The antibody in this exercise covers a sheet of strands, and the loops beside them, on a RelE/ParE family toxin from a type II toxin-antitoxin system of the Parcubacteria group. The surface mixes aromatic and aliphatic side chains with polar and charged ones.

Target sequence: MNIIRTDDFESSFLKLPLEIQRLYSTQAKRFRENWRDPRLHIKKVRGLAHVFSFRITRRYRVLFYFQNAETAIFFDVDHRKDVYE

Starting antibody Fv: VH: EVQLVESGGALVQPGRSLRLSCAASGFNFSSVAMHWVRQAPGKGLEWVSGISLNGSILGYADSVKGRFTISRDNAKNSLYLQVNSLRAEDTALYYCVKDPFSYDRKKGELIVSNYWGQGTLVTVSS VL: DIVMTQFPLSLPVTPGEPASISCRSSQSLLASNGINYLDWYLQKPGQSPQLLIYLASNRASGVPDRFSGSGSGTDFTLKISRVEAEDVGVYYCMQHYSGHTFGQGTRLEIK

Folding the sequences together gives this model.
């Protein structure tokens, strides 16, 4: 799977803690080798048509869509606090 | 408003080269893939080449591989096609095309907007 | 390259009647993500092409609901429920599963 990162992704990525940036590299390698790797926890994002996510950690996820069968576009890194948190 | 303006088409002899250009405005050029599509007179559409939003992935139709080179300059909002070793069968109107698919993060949806230029004519004749 | 075959190549239609255009690919356009990478374009006389249907079945913005797309895998159909005079032109299917390939086109004419 080819990965293309948008300018918006790059901006969001640079704001992440360095530890999260390092963990992203591990997950991005897994995505490139097999985007269905279960350690990625791939999900369709509810309410967002054609958007998927994979986890960096429980609190950080990459948002992406497929440009075609061979290429994914990473457009954001999302840091979600659960409502309780 | 989106505008795509092609230039560089000409009448040339076989074996010559041209550089086609496309000036883009009215959208975030660096956030979308771009394409060249050609149409020979009275014929159908033929995809020629494509380039990813950051220029890292290039694609070519088999008919032009090794002769044509696509490039982009995101600082100048410009798309290019270097067309070398031109042949009679390369005679066509060459369109600059914005890839329809981009993501609007605020709306959370795939934005589908497709724009084609008016084309630049390349004629290869002896 | 993935070969795209359209039929018919010429389609004369009486205004107000339905029209149907078929597109077949040499290999499946259904990716493992569940998406069919097949689009439909219309080129009206003297104009640049315009997107009608994307990803097999989704109408592009501003496209009337008399246009619909269906199909999956290798077989796709564009339907016009009632043809109007403004629908005249050449219809192309295009795959973007791997690379990009247009069909030969279907010329729709009013008879």
């Amino acid at each position: 799977m080819n990965i293309i990162r948008t300018d918006d992704f790059e901006s969001s990525f640079l704001k992440l803690p360095l530890e999260i940036q390092r963990l992203y590299s591990t997950q991005a390698k897994r995505f490139r080798e097999n985007w269905r790797d279960p350690r990625l926890h791939i999900k369709k994002v509810r309410g967002l048509a054609h958007v998927f996510s994979f986890r960096i950690t429980r609190r950080y996820r990459v948002l992406f869509y497929f440009q075609n069968a061979e290429t994914a576009i990473f457009f954001d890194v999302d840091h979600r606090k659960d409502v309780y948190e | 408003e989106v505008q795509l303006v092609e230039s560089g088409g000409a009448l040339v002899q076989p074996g010559r080269s041209l550089r086609l250009s496309c000036a883009a405005s009215g959208f975030n050029f660096s956030s979308v893939a771009m394409h060249w599509v050609r149409q020979a007179p009275g014929k159908g559409l033929e995809w020629v080449s494509g380039i990813s939003l950051n220029g890292s992935i290039l694609g070519y139709a088999d008919s032009v591989k090794g002769r044509f080179t696509i490039s982009r300059d995101n600082a100048k909002n410009s798309l290019y096609l270097q067309v070398n070793s031109l042949r009679a069968e390369d005679t066509a109107l060459y369109y600059c095309v914005k890839d329809p698919f981009s993501y609007d993060r605020k709306k959370g949806e795939l934005i589908v907007s497709n724009y084609w230029g008016q084309g630049t004519l390349v004629t290869v004749s002896s | 390259d993935i070969v795209m075959t359209q039929f018919p190549l010429s389609l004369p239609v009486t205004p107000g009647e339905p029209a149907s255009i078929s597109c077949r690919s040499s290999q499946s356009l259904l990716a493992s993500n569940g998406i069919n990478y097949l689009d439909w374009y219309l080129q009206k006389p003297g104009q640049s092409p315009q997107l009608l249907i994307y990803l097999a079945s989704n109408r592009a913005s501003g496209v009337p609901d008399r246009f619909s797309g269906s199909g999956s895998g290798t077989d796709f159909t564009l339907k016009i429920s009632r043809v109007e005079a403004e629908d005249v032109g050449v219809y192309y299917c295009m795959q973007h599963y791997s690379g990009h390939t247009f069909g030969q086109g279907t010329r729709l004419e009013i008879k």

Numbering is sequential along each chain. Binder residues are marked heavy or light, and all others belong to the target. Nothing here is measured in a lab: the structures are predicted, and each effect is judged by how a model scores the interface. Each mutant is compared with the reference, the best design so far.

## Heavy 108, light 37 and 54

Heavy Gly108 grazes the target loop at Gly47 to Ala49, light Tyr37 rests on Asn68 and Ala69, and light Tyr54 has no steady partner. What follows from heavy Gly108→Arg / light Tyr37→Phe / light Tyr54→Thr?

Predicted affinity rises, and this mutant becomes the reference. Heavy Arg108 forms a salt bridge with Asp78, light Phe37 lies along Phe66 to Ala69, and light Thr54 makes no lasting contact. The charge pair or the broader packing may help, but neither is tested alone.

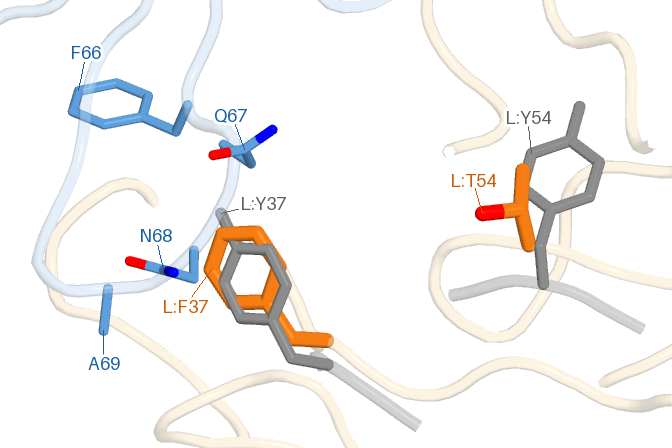
Light Tyr37→Phe / Tyr54→Thr with target Phe66 to Ala69, showing old side chains in gray, new ones in orange and target residues in blue. These views use one predicted model apiece and draw its polar contacts as dashes; some don't hold up in repeat predictions, and the text doesn't count them.

## Heavy 30 and 103, light 37

Heavy Ser30 hydrogen-bonds to Asp7, heavy Tyr103 packs against Phe75 and bonds to Asp76, and light Phe37 covers Phe66 to Ala69. How does heavy Ser30→Asn / heavy Tyr103→Trp / light Phe37→Asp fare?

It is far inferior by the score. Heavy Asn30 keeps the bond, and heavy Trp103 meets Leu48 and Phe75. Light Asp37 trades its packing for a hydrogen bond to the Ala69 backbone, perhaps too little to pay for taking a charge out of water.

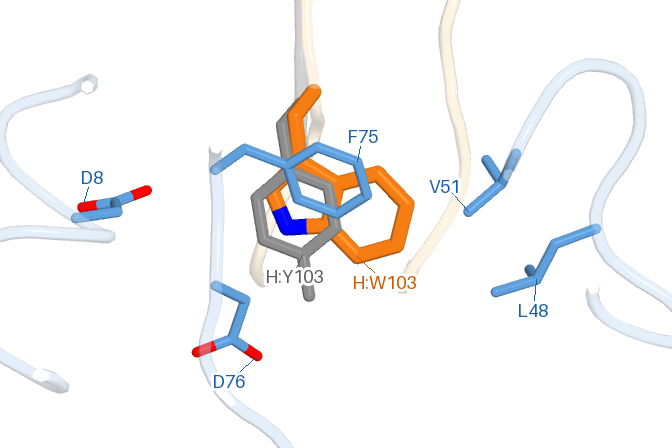
Heavy Tyr103→Trp near target Leu48, Phe75 and Asp76.

## Heavy 54

Heavy Asn54 leans on Ile4. Does heavy Asn54→Ile suit that nonpolar neighbor?

Computed binding goes down. The isoleucine finds no steady contact here. Asparagine may better suit the shape of this loop, since it tolerates backbone angles that isoleucine resists.

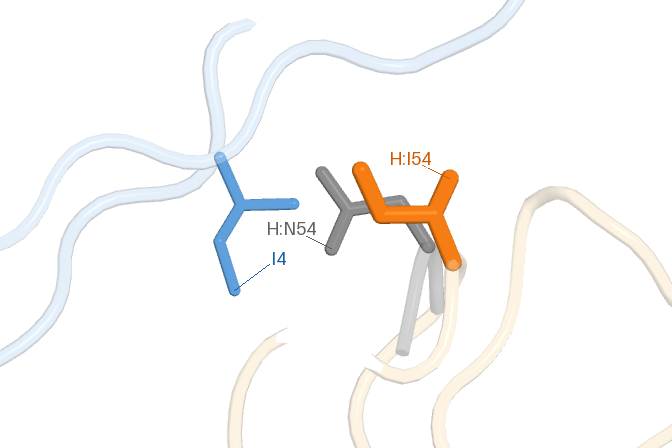
Heavy Asn54→Ile with target Ile4.

## Heavy 53 and 110, light 58

Heavy Leu53 touches Ile4, Thr6 and Ile73, heavy Leu110 touches His50 and Tyr65, and light Asn58 touches His50. What about heavy Leu53→Ile / heavy Leu110→Asp / light Asn58→Arg?

This set is expected to reduce affinity. Heavy Ile53 loses Ile73, and light Arg58 lies against Ala49 and His50. Heavy Asp110 leaves Tyr65 and bonds to the backbone of Ala49 and His50. Its charge, beside greasy Leu48 and Val51, is one plausible cost.

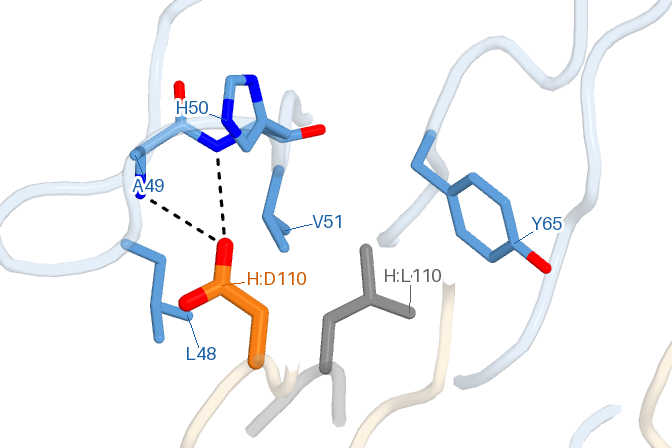
Heavy Leu110→Asp among target Leu48 to Val51 and Tyr65.

## Heavy 53, light 32 and 33

Light Ser32 hydrogen-bonds with Trp35 and Arg36, light Asn33 sits against Trp35 and Phe66, and heavy Leu53 spans Ile4, Thr6 and Ile73. Where does heavy Leu53→Ser / light Ser32→Tyr / light Asn33→Arg lead?

Predicted affinity falls. Both new light side chains reach Phe52, but light 33 and light Ile35 lose Phe66, and heavy Ser53 only skims the target. The new packing apparently fails to repay the old.

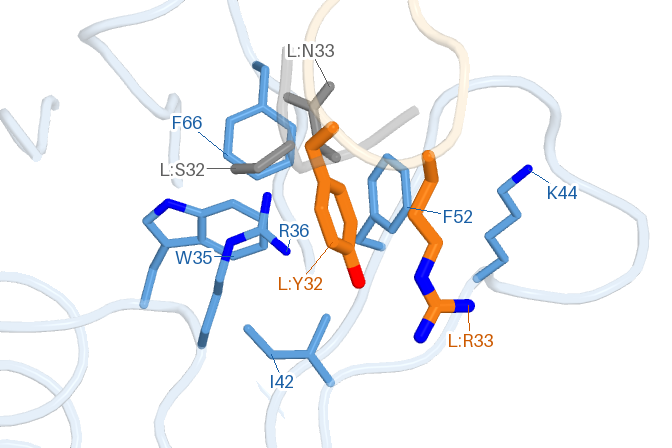
Light Ser32→Tyr / Asn33→Arg near target Trp35, Arg36, Phe52 and Phe66.

## Heavy 103

Heavy Tyr103 still contacts Phe75 and bonds to Asp76. What does heavy Tyr103→Trp do on its own?

The mutant is superior by the score and takes over as the reference. The larger ring spans Leu48 and Phe75, and this nonpolar cover seems to outweigh losing both the Asp76 bond and heavy Arg108's salt bridge. The earlier setback with this tryptophan therefore points to its companions, heavy Asn30 or light Asp37.

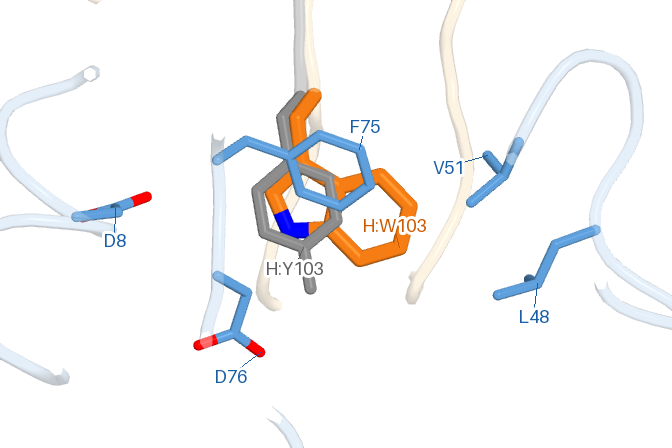
Heavy Tyr103→Trp with target Leu48, Val51, Phe75 and Asp76.

## Heavy 52, light 54 and 96

Heavy Ser52 just brushes Ile4, light Thr54 has no regular contact, and light His96 bonds to the Gln67 backbone. Which way does heavy Ser52→Leu / light Thr54→Tyr / light His96→Thr go?

Computed binding goes up, giving a new reference. Heavy Leu52 packs against Ile4 and Gln67, and the restored light Tyr54 meets His50. Light Thr96 makes little contact, while heavy Asp99 now bonds to Gln67. Added packing may explain the gain, though no single mutation can claim it.

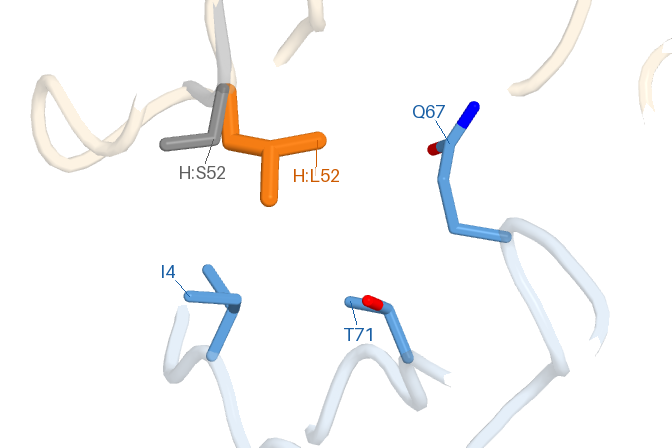
Heavy Ser52→Leu beside target Ile4, Gln67 and Thr71.

## Heavy 110, light 37 and 55

Heavy Leu110 fits against His50, Val51 and Tyr65, light Phe37 against Asn68 and Ala69, and light Leu55 against His50. What comes of heavy Leu110→Trp / light Phe37→Val / light Leu55→Thr?

Predicted affinity falls sharply. Heavy Trp110 reaches Leu48 and Phe75, but the antibody shifts on the target, and both smaller light residues lose most or all of their contact. Crowding, lost packing or both could be responsible.

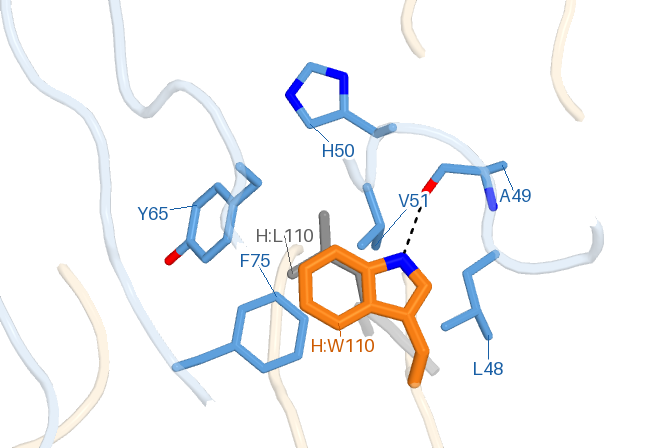
Heavy Leu110→Trp among target Leu48 to Val51, Tyr65 and Phe75.

## Heavy 54, light 33 and 96

Heavy Asn54 touches Ile4, light Asn33 touches Trp35 and Phe66, and light Thr96 grazes Gln67 and Asn68. What is the effect of heavy Asn54→Ile / light Asn33→Leu / light Thr96→Tyr?

The result is inferior by the score. All three pack: heavy Ile54 on Ile4, light Leu33 on Phe52 as well as its old partners, and light Tyr96 on Gln67 and Asn68. These contacts do not explain the decline, but heavy Ile54 is already unfavorable alone.

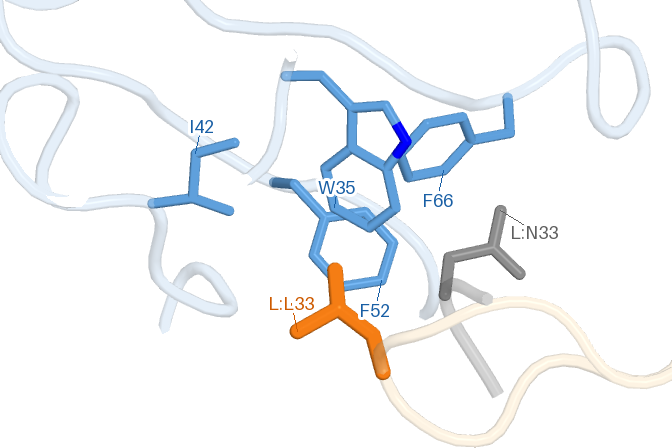
Light Asn33→Leu near target Trp35, Phe52 and Phe66.

## Heavy 56

Heavy Ser56 makes glancing contact with Ile4. Does the charge of heavy Ser56→Asp matter?

Computed binding holds about level, and the reference stays. The aspartate is equally peripheral and probably remains in water.

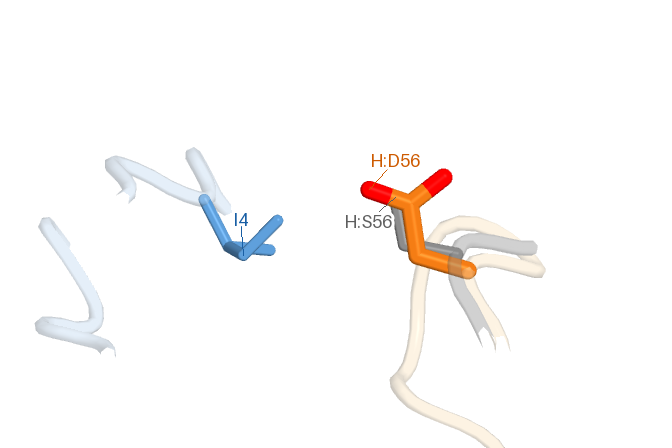
Heavy Ser56→Asp with target Ile4.

## Heavy 103, light 32 and 37

Heavy Trp103 covers Leu48 and Phe75, light Ser32 bonds to Trp35, and light Phe37 covers Asn68 and Ala69. How does heavy Trp103→Tyr / light Ser32→Arg / light Phe37→Asp compare?

It is expected to reduce affinity greatly. Heavy Tyr103 exchanges Leu48 for Asp8, light Arg32 bonds to Arg36 through its backbone, and light Asp37 hardly reaches Ala69. Light Tyr97 also loses its backbone bond to Ala69, as in the other light Asp37 mutant. Undoing the tryptophan likely adds to the cost.

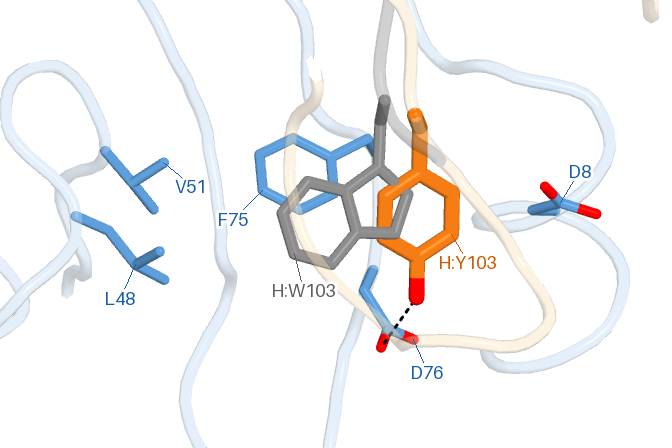
Heavy Trp103→Tyr near target Asp8, Leu48 and Phe75.

## Heavy 54, light 33 and 37

Heavy Asn54 meets Ile4, light Asn33 meets Trp35 and Phe66, and light Phe37 meets Asn68 and Ala69. What happens with heavy Asn54→Tyr / light Asn33→Ala / light Phe37→Ser?

Computed binding goes down steeply. Heavy Tyr54 adds Thr6 and a bond to the Asp7 backbone, but heavy Leu53 loses Ile4 and Thr6. Light Ala33 keeps its partners, while light Ser37 has none. Every mutant lacking a ring at light 37 has fared very poorly, which suggests the ring matters, though it is never removed alone.

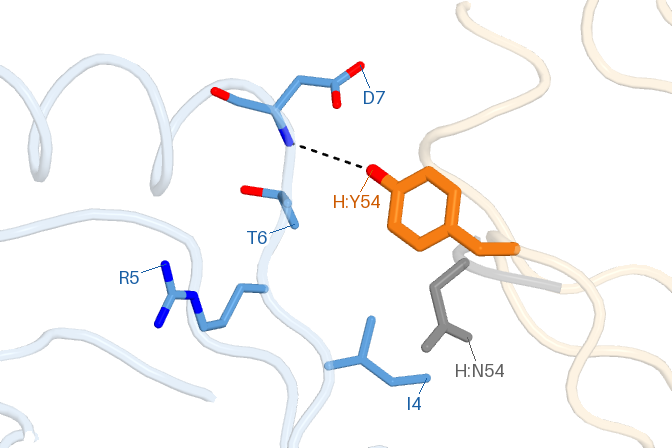
Heavy Asn54→Tyr along target Ile4 to Asp7.

## Heavy 31 and 109, light 37

Heavy Ser31 has no stable contact, heavy Glu109 skims Leu48, and light Phe37 lies on Asn68 and Ala69. And with heavy Ser31→Asn / heavy Glu109→Met / light Phe37→Tyr?

Predicted affinity hardly moves, so the reference stands. Both heavy residues are marginal, and light Tyr37 keeps the packing while bonding to the Asn68 backbone. Either ring appears to serve.

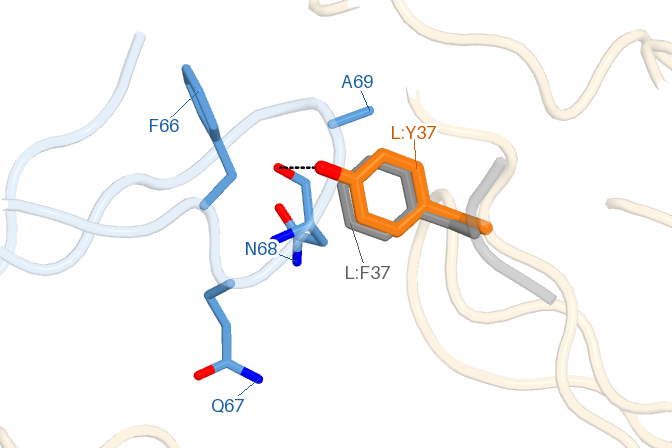
Light Phe37→Tyr beside target Phe66 to Ala69.

## Heavy 53

Heavy Leu53 reaches Ile4, Thr6 and Ile73. What does shortening it by heavy Leu53→Val do?

The two designs are about equal by the score, and leucine stays. Valine keeps only Thr6, so the other two contacts seem dispensable, perhaps because heavy Leu52 also covers Ile4.

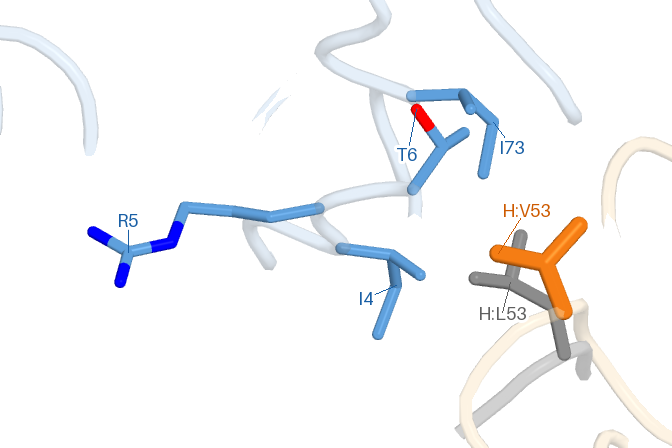
Heavy Leu53→Val near target Ile4, Thr6 and Ile73.

## Light 97

Light Tyr97 packs against Ala69, and their backbones share a hydrogen bond. How does light Tyr97→Phe turn out?

No real change in affinity is expected, and the mutation is not kept. Both interactions survive, so the hydroxyl seems to add little.

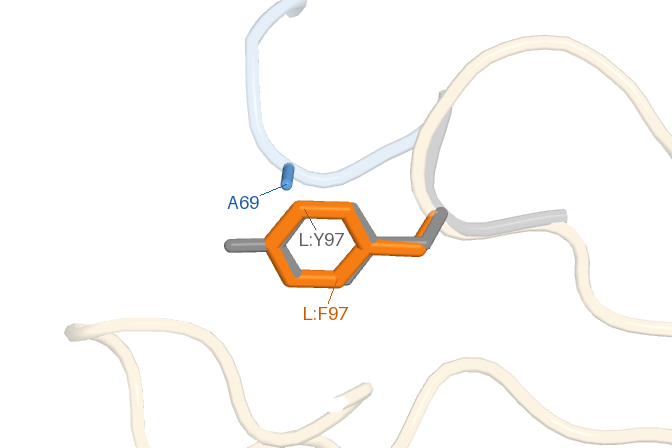
Light Tyr97→Phe with target Ala69.

## Light 32

Light Ser32 hydrogen-bonds to Trp35. What does light Ser32→Pro make of this site?

Computed binding is essentially unchanged, as is the reference. Proline only brushes Trp35 and Arg36, suggesting that the bond is worth little.

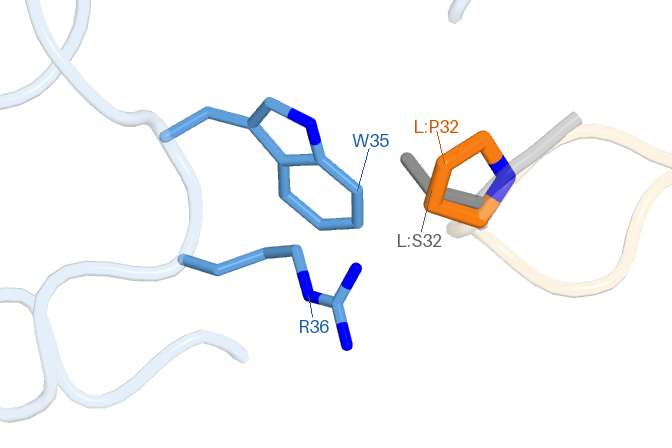
Light Ser32→Pro beside target Trp35 and Arg36.

## Heavy 99, light 32 and 58

Heavy Asp99 bonds to Gln67, light Ser32 bonds to Trp35, and light Asn58 grazes His50. Where does heavy Asp99→Ser / light Ser32→Asp / light Asn58→Gln land?

Predicted affinity stays about the same, and the mutant is set aside. Both bonds persist, light Asp32 adds a salt bridge with Arg36, and light Gln58 packs against His50. Water may compete too well for the new charge pair to count.

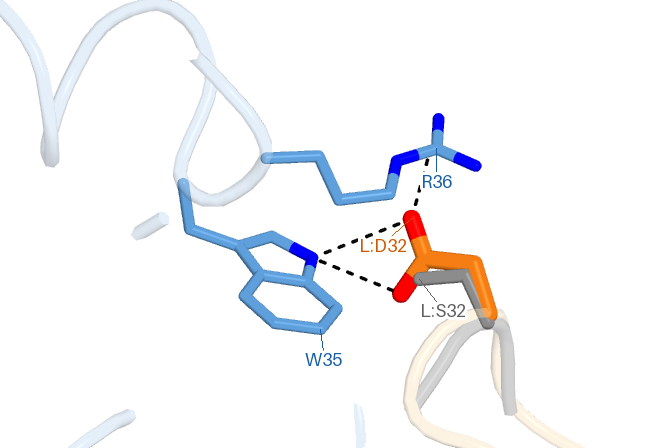
Light Ser32→Asp with target Trp35 and Arg36.

## What the target asks of a binder

The best design, far superior to the start by the score, carries heavy Ser52→Leu / Tyr103→Trp / Gly108→Arg and light Tyr37→Phe / His96→Thr.

Final sequence: VH: EVQLVESGGALVQPGRSLRLSCAASGFNFSSVAMHWVRQAPGKGLEWVSGILLNGSILGYADSVKGRFTISRDNAKNSLYLQVNSLRAEDTALYYCVKDPFSWDRKKRELIVSNYWGQGTLVTVSS VL: DIVMTQFPLSLPVTPGEPASISCRSSQSLLASNGINFLDWYLQKPGQSPQLLIYLASNRASGVPDRFSGSGSGTDFTLKISRVEAEDVGVYYCMQTYSGHTFGQGTRLEIK

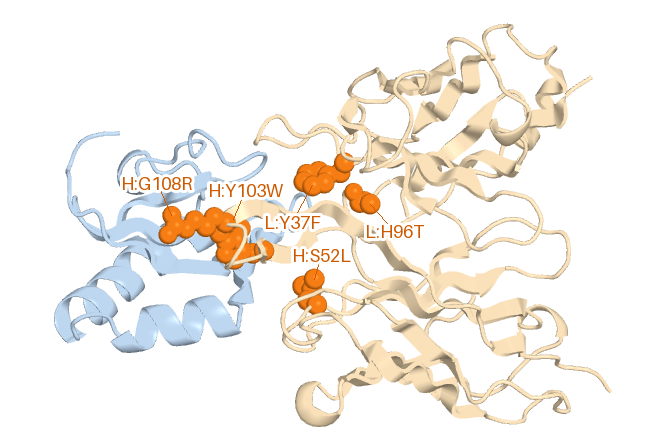
The final complex, with the target in pale blue, the binder in pale orange and side chains that differ from the start as orange spheres.

The predictions favor nonpolar cover on several patches. Tryptophan at heavy 103, over Leu48 and Phe75, is the one gain isolated by a single mutation. Light 37 appears to need phenylalanine or tyrosine against Asn68 and Ala69, next to the backbone bond from light 97. With less certainty, they favor leucine at heavy 52 on Ile4 and Gln67, leucine at heavy 110 on His50, Val51 and Tyr65, asparagine at heavy 54, and asparagine at light 33 against Trp35 and Phe66.

They leave some freedom at heavy 53, heavy 56 and light 32. They argue against isoleucine at heavy 54 and, from combined mutants only, against small or charged residues at light 37 and aspartate or tryptophan at heavy 110. An extra hydrogen bond or salt bridge is no assurance of higher predicted affinity, especially when packing is given up for it.